Nanobody substitutions against a Tumebacillus DUF4176 domain-containing protein

Target sequence: MTQQLETDYLPLGTLVRLHRGTKRLMIYGRCLNKEETGEQFDYVGVPYPEGFINPEKTFVFNHSAIEEIVHLGFTDEEEVIAQELLQRHRKIVLEVPAE

Starting nanobody binder: EVQLVESGGGTVQPGGSLRLSCEVSGTGILIARMGWDRQAPGKQRELVATINVLDDLNYADSVKGRFAISRDKDKNTVYLEMNNLKPEDTAVYYCDVIGRYRTSIKRFESWGQGTQVTVSS

The site combines a target helix, around E77 to R88, with neighbouring loops. Binder L30 in CDR1 lies against target T75, D76, E77 and V80, CDR2 rests along the helix, and CDR3 reaches target D8, L10 and T75. Numbering is sequential along each chain, and residues are the binder's unless marked as the target's. All structures and outcomes here are computed predictions, unverified by experiment. The parent sequence is the best design so far.

With V53N, S104G and R107G, does the modelled binder become less sticky?

Prediction: Yes, much less sticky. V53 in CDR2 packs against target V80, I81 and E84, while in CDR3 R107 forms salt bridges with target D8 and E84 and S104 grazes target L72. The design cannot be placed reliably, perhaps because it sacrifices both nonpolar packing and charge pairing.

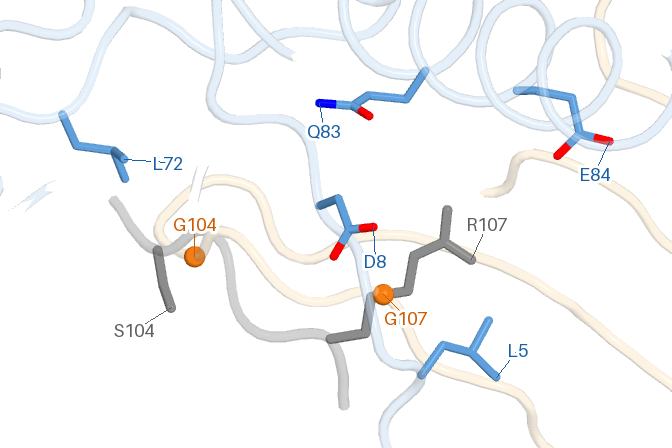
R107G and S104G near target D8, L72 and E84, with old side chains gray, new ones orange and target residues blue. Here and below, any dashes link polar atoms that lie close in one sampled model; some don't hold up in repeat predictions, and the text doesn't count them.

Does the D56A, R100K, S104D design gain or lose predicted affinity?

Prediction: It loses affinity. D56 in CDR2 pairs with target R88, and R100 in CDR3 leans on target T75. The new contacts are uncertain, but alanine cannot keep that salt bridge.

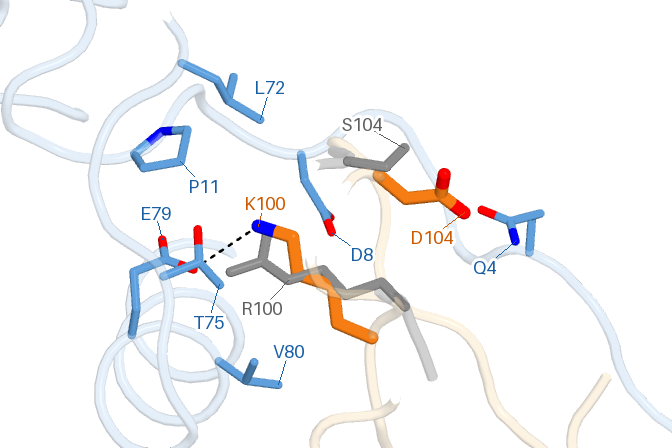
R100K and S104D near target L72, T75 and E79.

If you try A32K, L54R and S104Y, what outcome do you anticipate?

Prediction: A large decline. A32 in CDR1 lightly touches target V80 and E84, and L54 in CDR2 rests on target E84 and L85. No dependable pose emerges, and long, charged replacements may suit this partly nonpolar surface poorly.

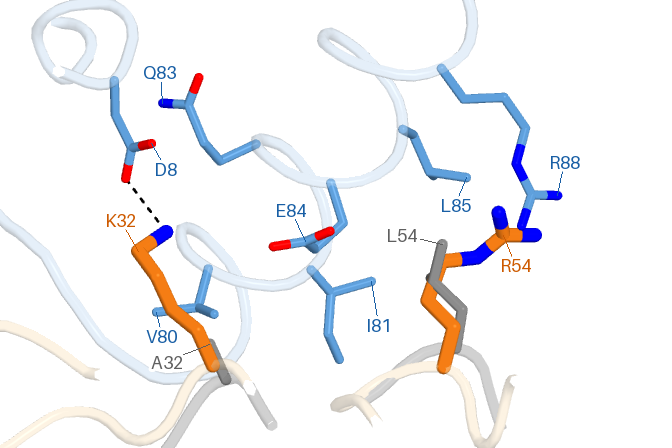
L54R and A32K near target V80, E84 and L85.

Would you expect L54W, R102S and I105V to make the binder stick better?

Prediction: No, binding is much worse. In CDR3, R102 hydrogen-bonds to target T75 and pairs with target E77, while I105 meets target L10. The binding geometry is unresolved, but serine lacks the charge and valine offers less packing surface.

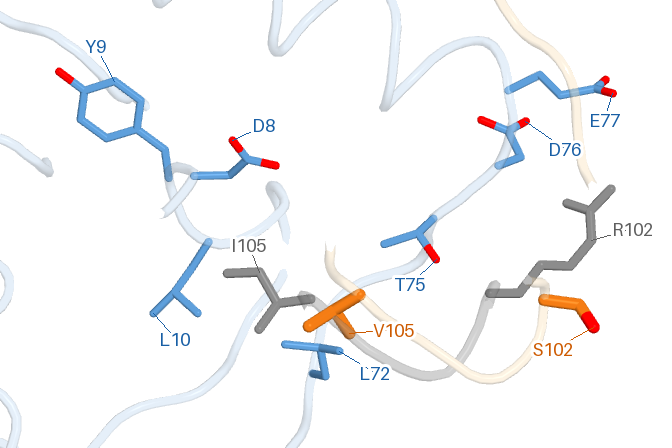
I105V and R102S near target L10, T75 and E77.

With L30N, D56N and R100K, is the modelled binder less sticky?

Prediction: Yes, far less. The model finds no convincing arrangement. One asparagine makes the L30 packing site polar and the other removes the charge facing target R88, so either could contribute.

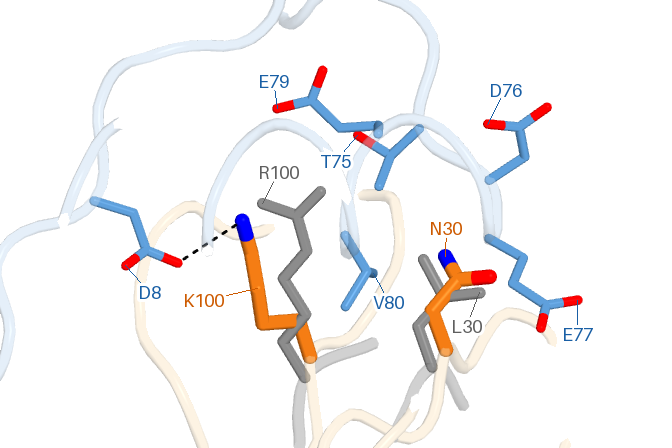
L30N and R100K near target T75, D76, E77 and V80.

Do V53I and R100E raise or lower predicted affinity?

Prediction: They lower it sharply. Isoleucine adds bulk against the target helix, and glutamate reverses a charge beside target T75, near acidic target E79. Crowding or repulsion is plausible, though no reliable pose shows either.

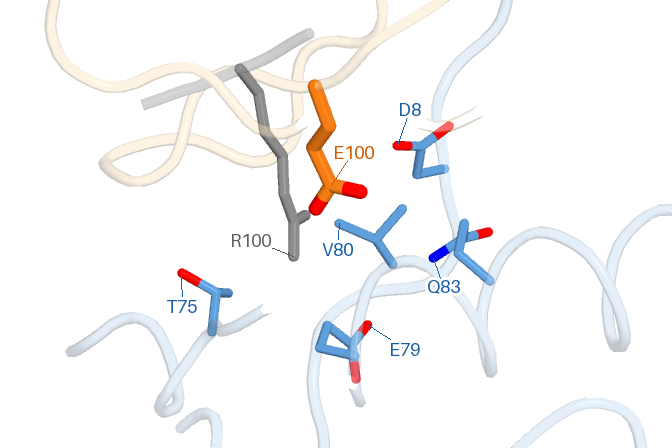
R100E near target D8, T75 and E79.

What do you anticipate from L30K, A32R and S104F?

Prediction: A large decline. Both CDR1 substitutions put charge where nonpolar side chains meet target V80, which may be costly. With placement uncertain, the effect of phenylalanine near target L72 is unknown.

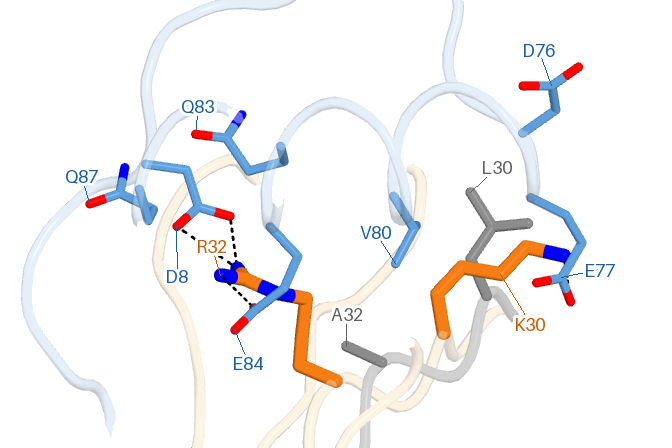
L30K and A32R near target E77, V80 and E84.

In your view, should A32Y, I105W and F108I help the modelled binder stick?

Prediction: Yes, binding improves. Y32 packs against target V80, Q83 and E84, where alanine hardly reaches. W105 keeps the contact with target L10 and adds target H63 and I69. The larger rings probably fill unused space, though no substitution is tested alone. Position 108 in CDR3 has no steady contact before or after, and the R102 backbone loses its hydrogen bond to target T75. This design becomes the parent sequence.

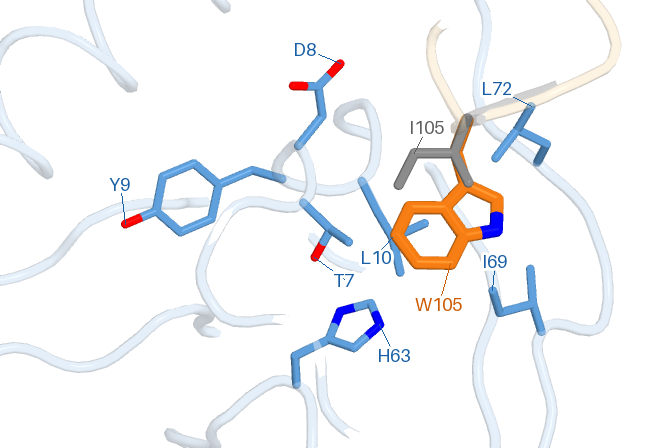
I105W near target L10, H63 and I69.

With N52F and D56N, does the modelled binder become less sticky?

Prediction: Yes, much less. N52 in CDR2 only brushes target E84. A ring may fit badly there, and N56 cannot form the salt bridge to target R88, but the new geometry is unclear.

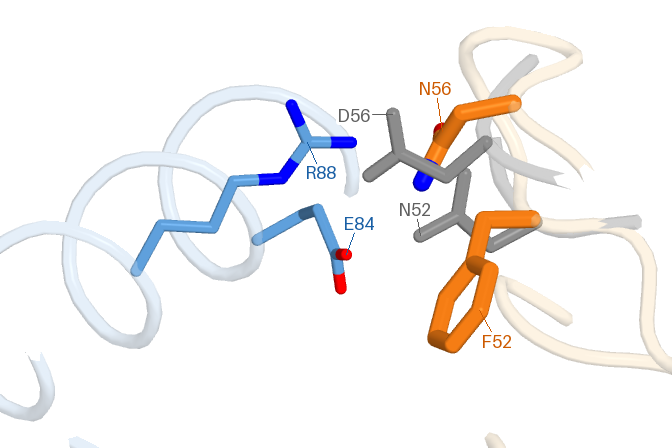
D56N and N52F near target E84 and R88.

Does the L54D, R102K design gain or lose predicted affinity against the parent sequence?

Prediction: It loses affinity. D54 trades packing on target E84 and L85 for a salt bridge to target R88, which D56 loses. K102 touches target T75 without arginine's hydrogen bond. Y32 gains a hydrogen bond to target D8, but L30 leaves target E77 and V53 leaves target E84. The design seems to give up packing merely to move a salt bridge.

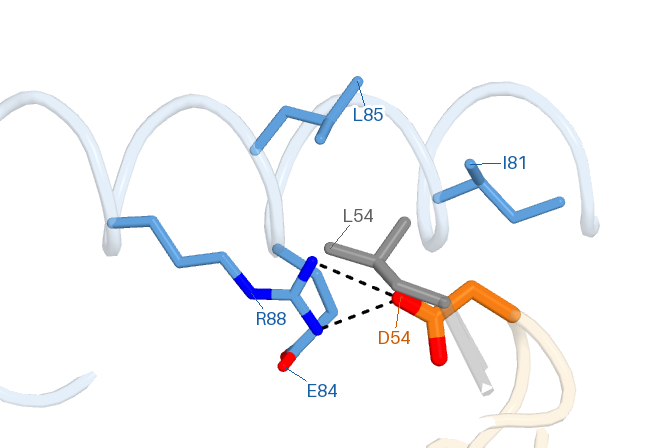
L54D near target E84, L85 and R88.

If you try L30A, N52R and L54V, what do you expect?

Prediction: A steep decline. The binder finds no trustworthy position. Shortening both leucines probably removes packing along the target helix, and arginine near target E84 apparently fails to compensate.

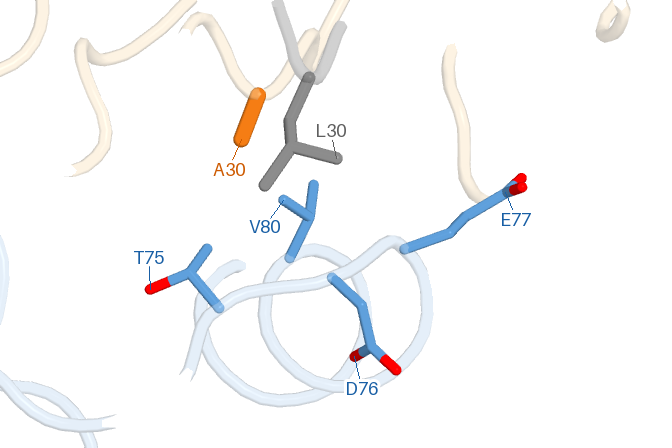
L30A near target T75, D76, E77 and V80.

Would you expect L30P, R100W and R102T to improve binding?

Prediction: No, it becomes far worse. In this parent sequence, R100 touches target T75 and pairs with target E79, and R102 hydrogen-bonds to the target T75 backbone. Those links may break, and proline may distort CDR1, but the model is too uncertain to say.

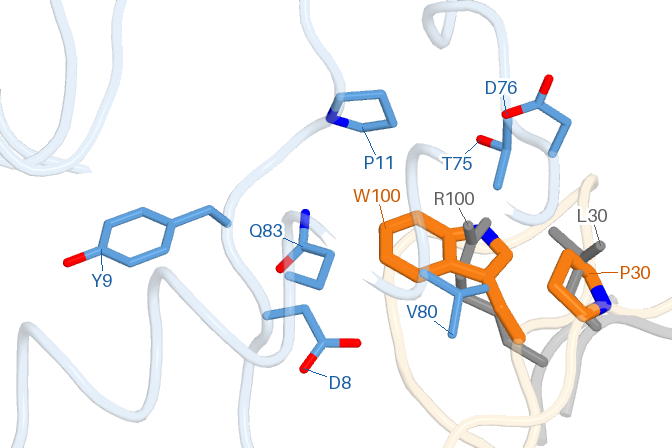
R100W and L30P near target T75, D76 and V80.

With Y32T, D56E and W105I, is the modelled binder less sticky?

Prediction: Yes, far less. T32 keeps only target V80, and I105 touches target T7 and L10 but loses target H63 and I69. R100 exchanges its contact with target T75 for a salt bridge to target D8. Since E56 still pairs with target R88, losing the two rings is the likelier cause.

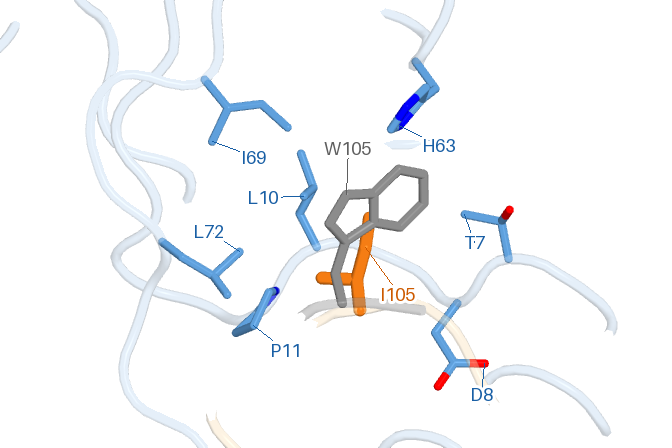
W105I near target T7, L10, H63 and I69.

Do L30I, L54G and W105R raise or lower predicted affinity?

Prediction: They lower it greatly. Isoleucine reshapes a CDR1 contact, glycine removes the side chain on target E84 and L85, and arginine brings charge toward nonpolar target L10 and I69. Any could matter, and no clear pose separates them.

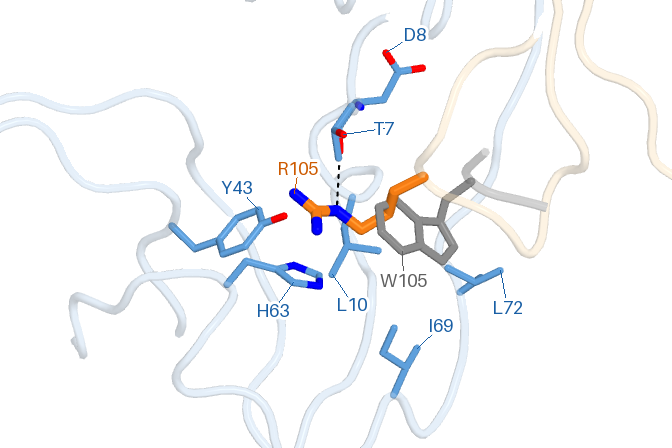
W105R near target L10, H63 and I69.

What do you anticipate from T103I, W105F and R107Y?

Prediction: A large decline. T103 in CDR3 only skims target L72, so the smaller ring at 105 and the lost charge facing target D8 and E84 are stronger suspects. The new contacts remain undetermined.

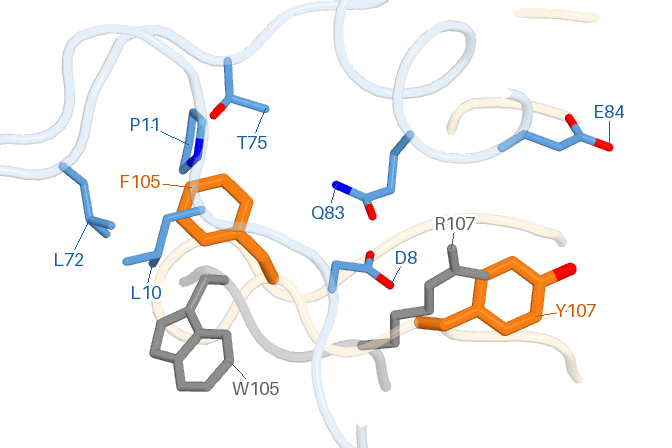
W105F and R107Y near target D8, L10 and E84.

In your view, should R100Y and R107K help the modelled binder stick?

Prediction: Yes, binding improves greatly. The pose shifts, and Y100 lies on target V80 and Q83, replacing arginine's contacts with target T75 and E79. K107 keeps the salt bridge to target D8, loses the one to target E84, and meets target L5 through packing and a backbone-to-backbone hydrogen bond.

Elsewhere, Y32 gains a hydrogen bond to target E84 and I98 reaches target L5. These gains seem to outweigh the costs: D56 approaches like-charged target E84, L54 leaves target L85, and W105 leaves target I69. Neither substitution can be credited alone, and both enter the parent sequence.

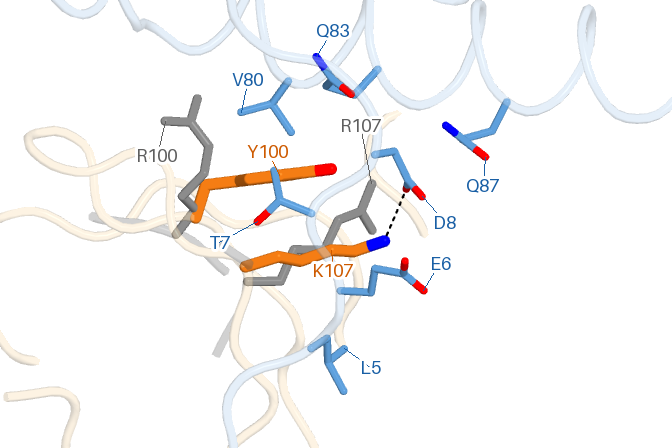
R107K and R100Y near target L5, D8, V80 and Q83.

With T103S, W105I and K107R, does the modelled binder become less sticky?

Prediction: Yes, much less. The parent's W105 hydrogen-bonds to the target Y9 backbone and nestles among target L10, P11, L72, T75, E79, V80 and Q83. Isoleucine lacks both the breadth and the ring NH, and arginine may disturb the fit at target L5. No settled pose confirms this.

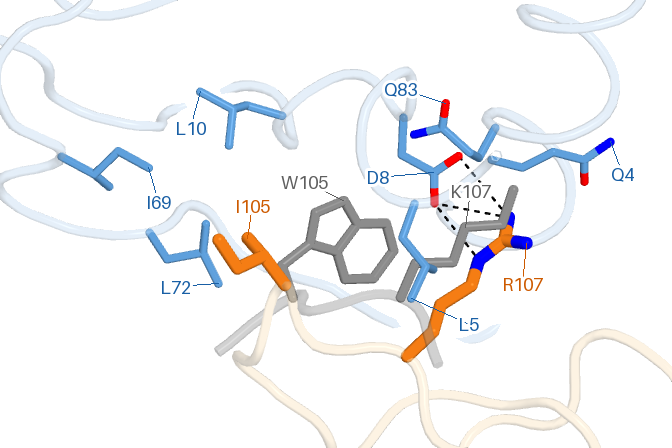
W105I and K107R near target L5, D8, L10 and L72.

Does the L54F, S104R, S110N design gain or lose predicted affinity?

Prediction: It loses a great deal. L54 rests on target E84, S104 grazes target L72, and S110 in CDR3 hydrogen-bonds to target T2 and the target M1 backbone. The larger replacements may crowd these sites, though their placement is doubtful.

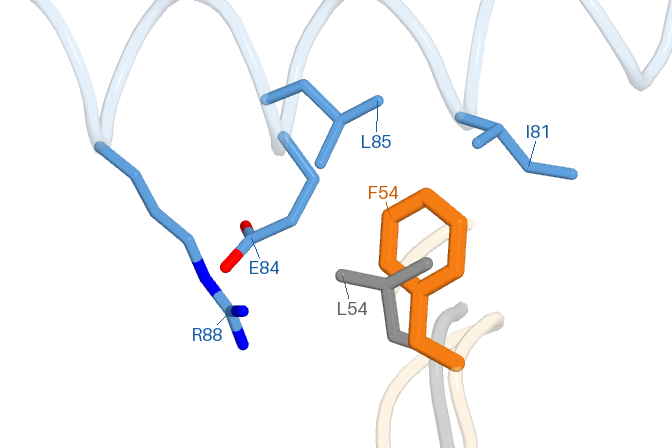
L54F, laid onto the parent's pose, near target I81, E84, L85 and R88.

The best design overall carries A32Y, R100Y, I105W, R107K and F108I. It is predicted to bind far better than the start, with moderate confidence in its interface.

Final sequence: EVQLVESGGGTVQPGGSLRLSCEVSGTGILIYRMGWDRQAPGKQRELVATINVLDDLNYADSVKGRFAISRDKDKNTVYLEMNNLKPEDTAVYYCDVIGYYRTSWKKIESWGQGTQVTVSS

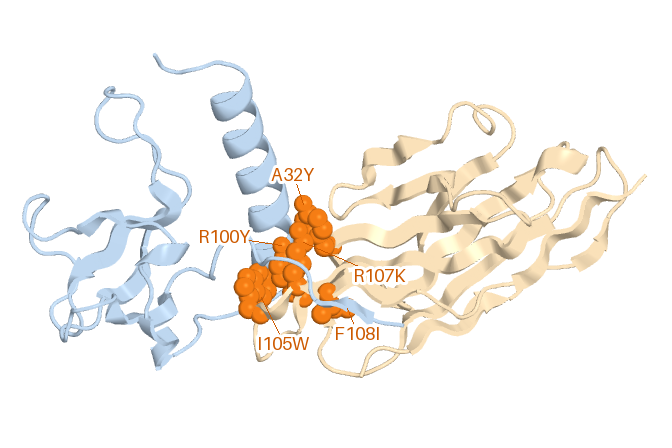
The final complex, with the target pale blue, the binder pale orange and side chains that differ from the start as orange spheres.

The predictions favor aromatic side chains at binder positions 32, 100 and 105: tyrosines against the target helix around V80, and tryptophan between that helix and the loop holding target L10. They also favor nonpolar L30, V53 and L54 for packing, with D56, R102 and K107 pairing with target R88, E77 and D8, respectively. Binder K106 to W111 runs along target M1 to L5, held partly by backbone hydrogen bonds.

The predictions disfavor designs that shrink the rings at 32 and 105, replace the packing leucines with small or polar residues, or remove the charge at 56, 102 or 107. Because every design combines substitutions, each single-position preference remains an inference.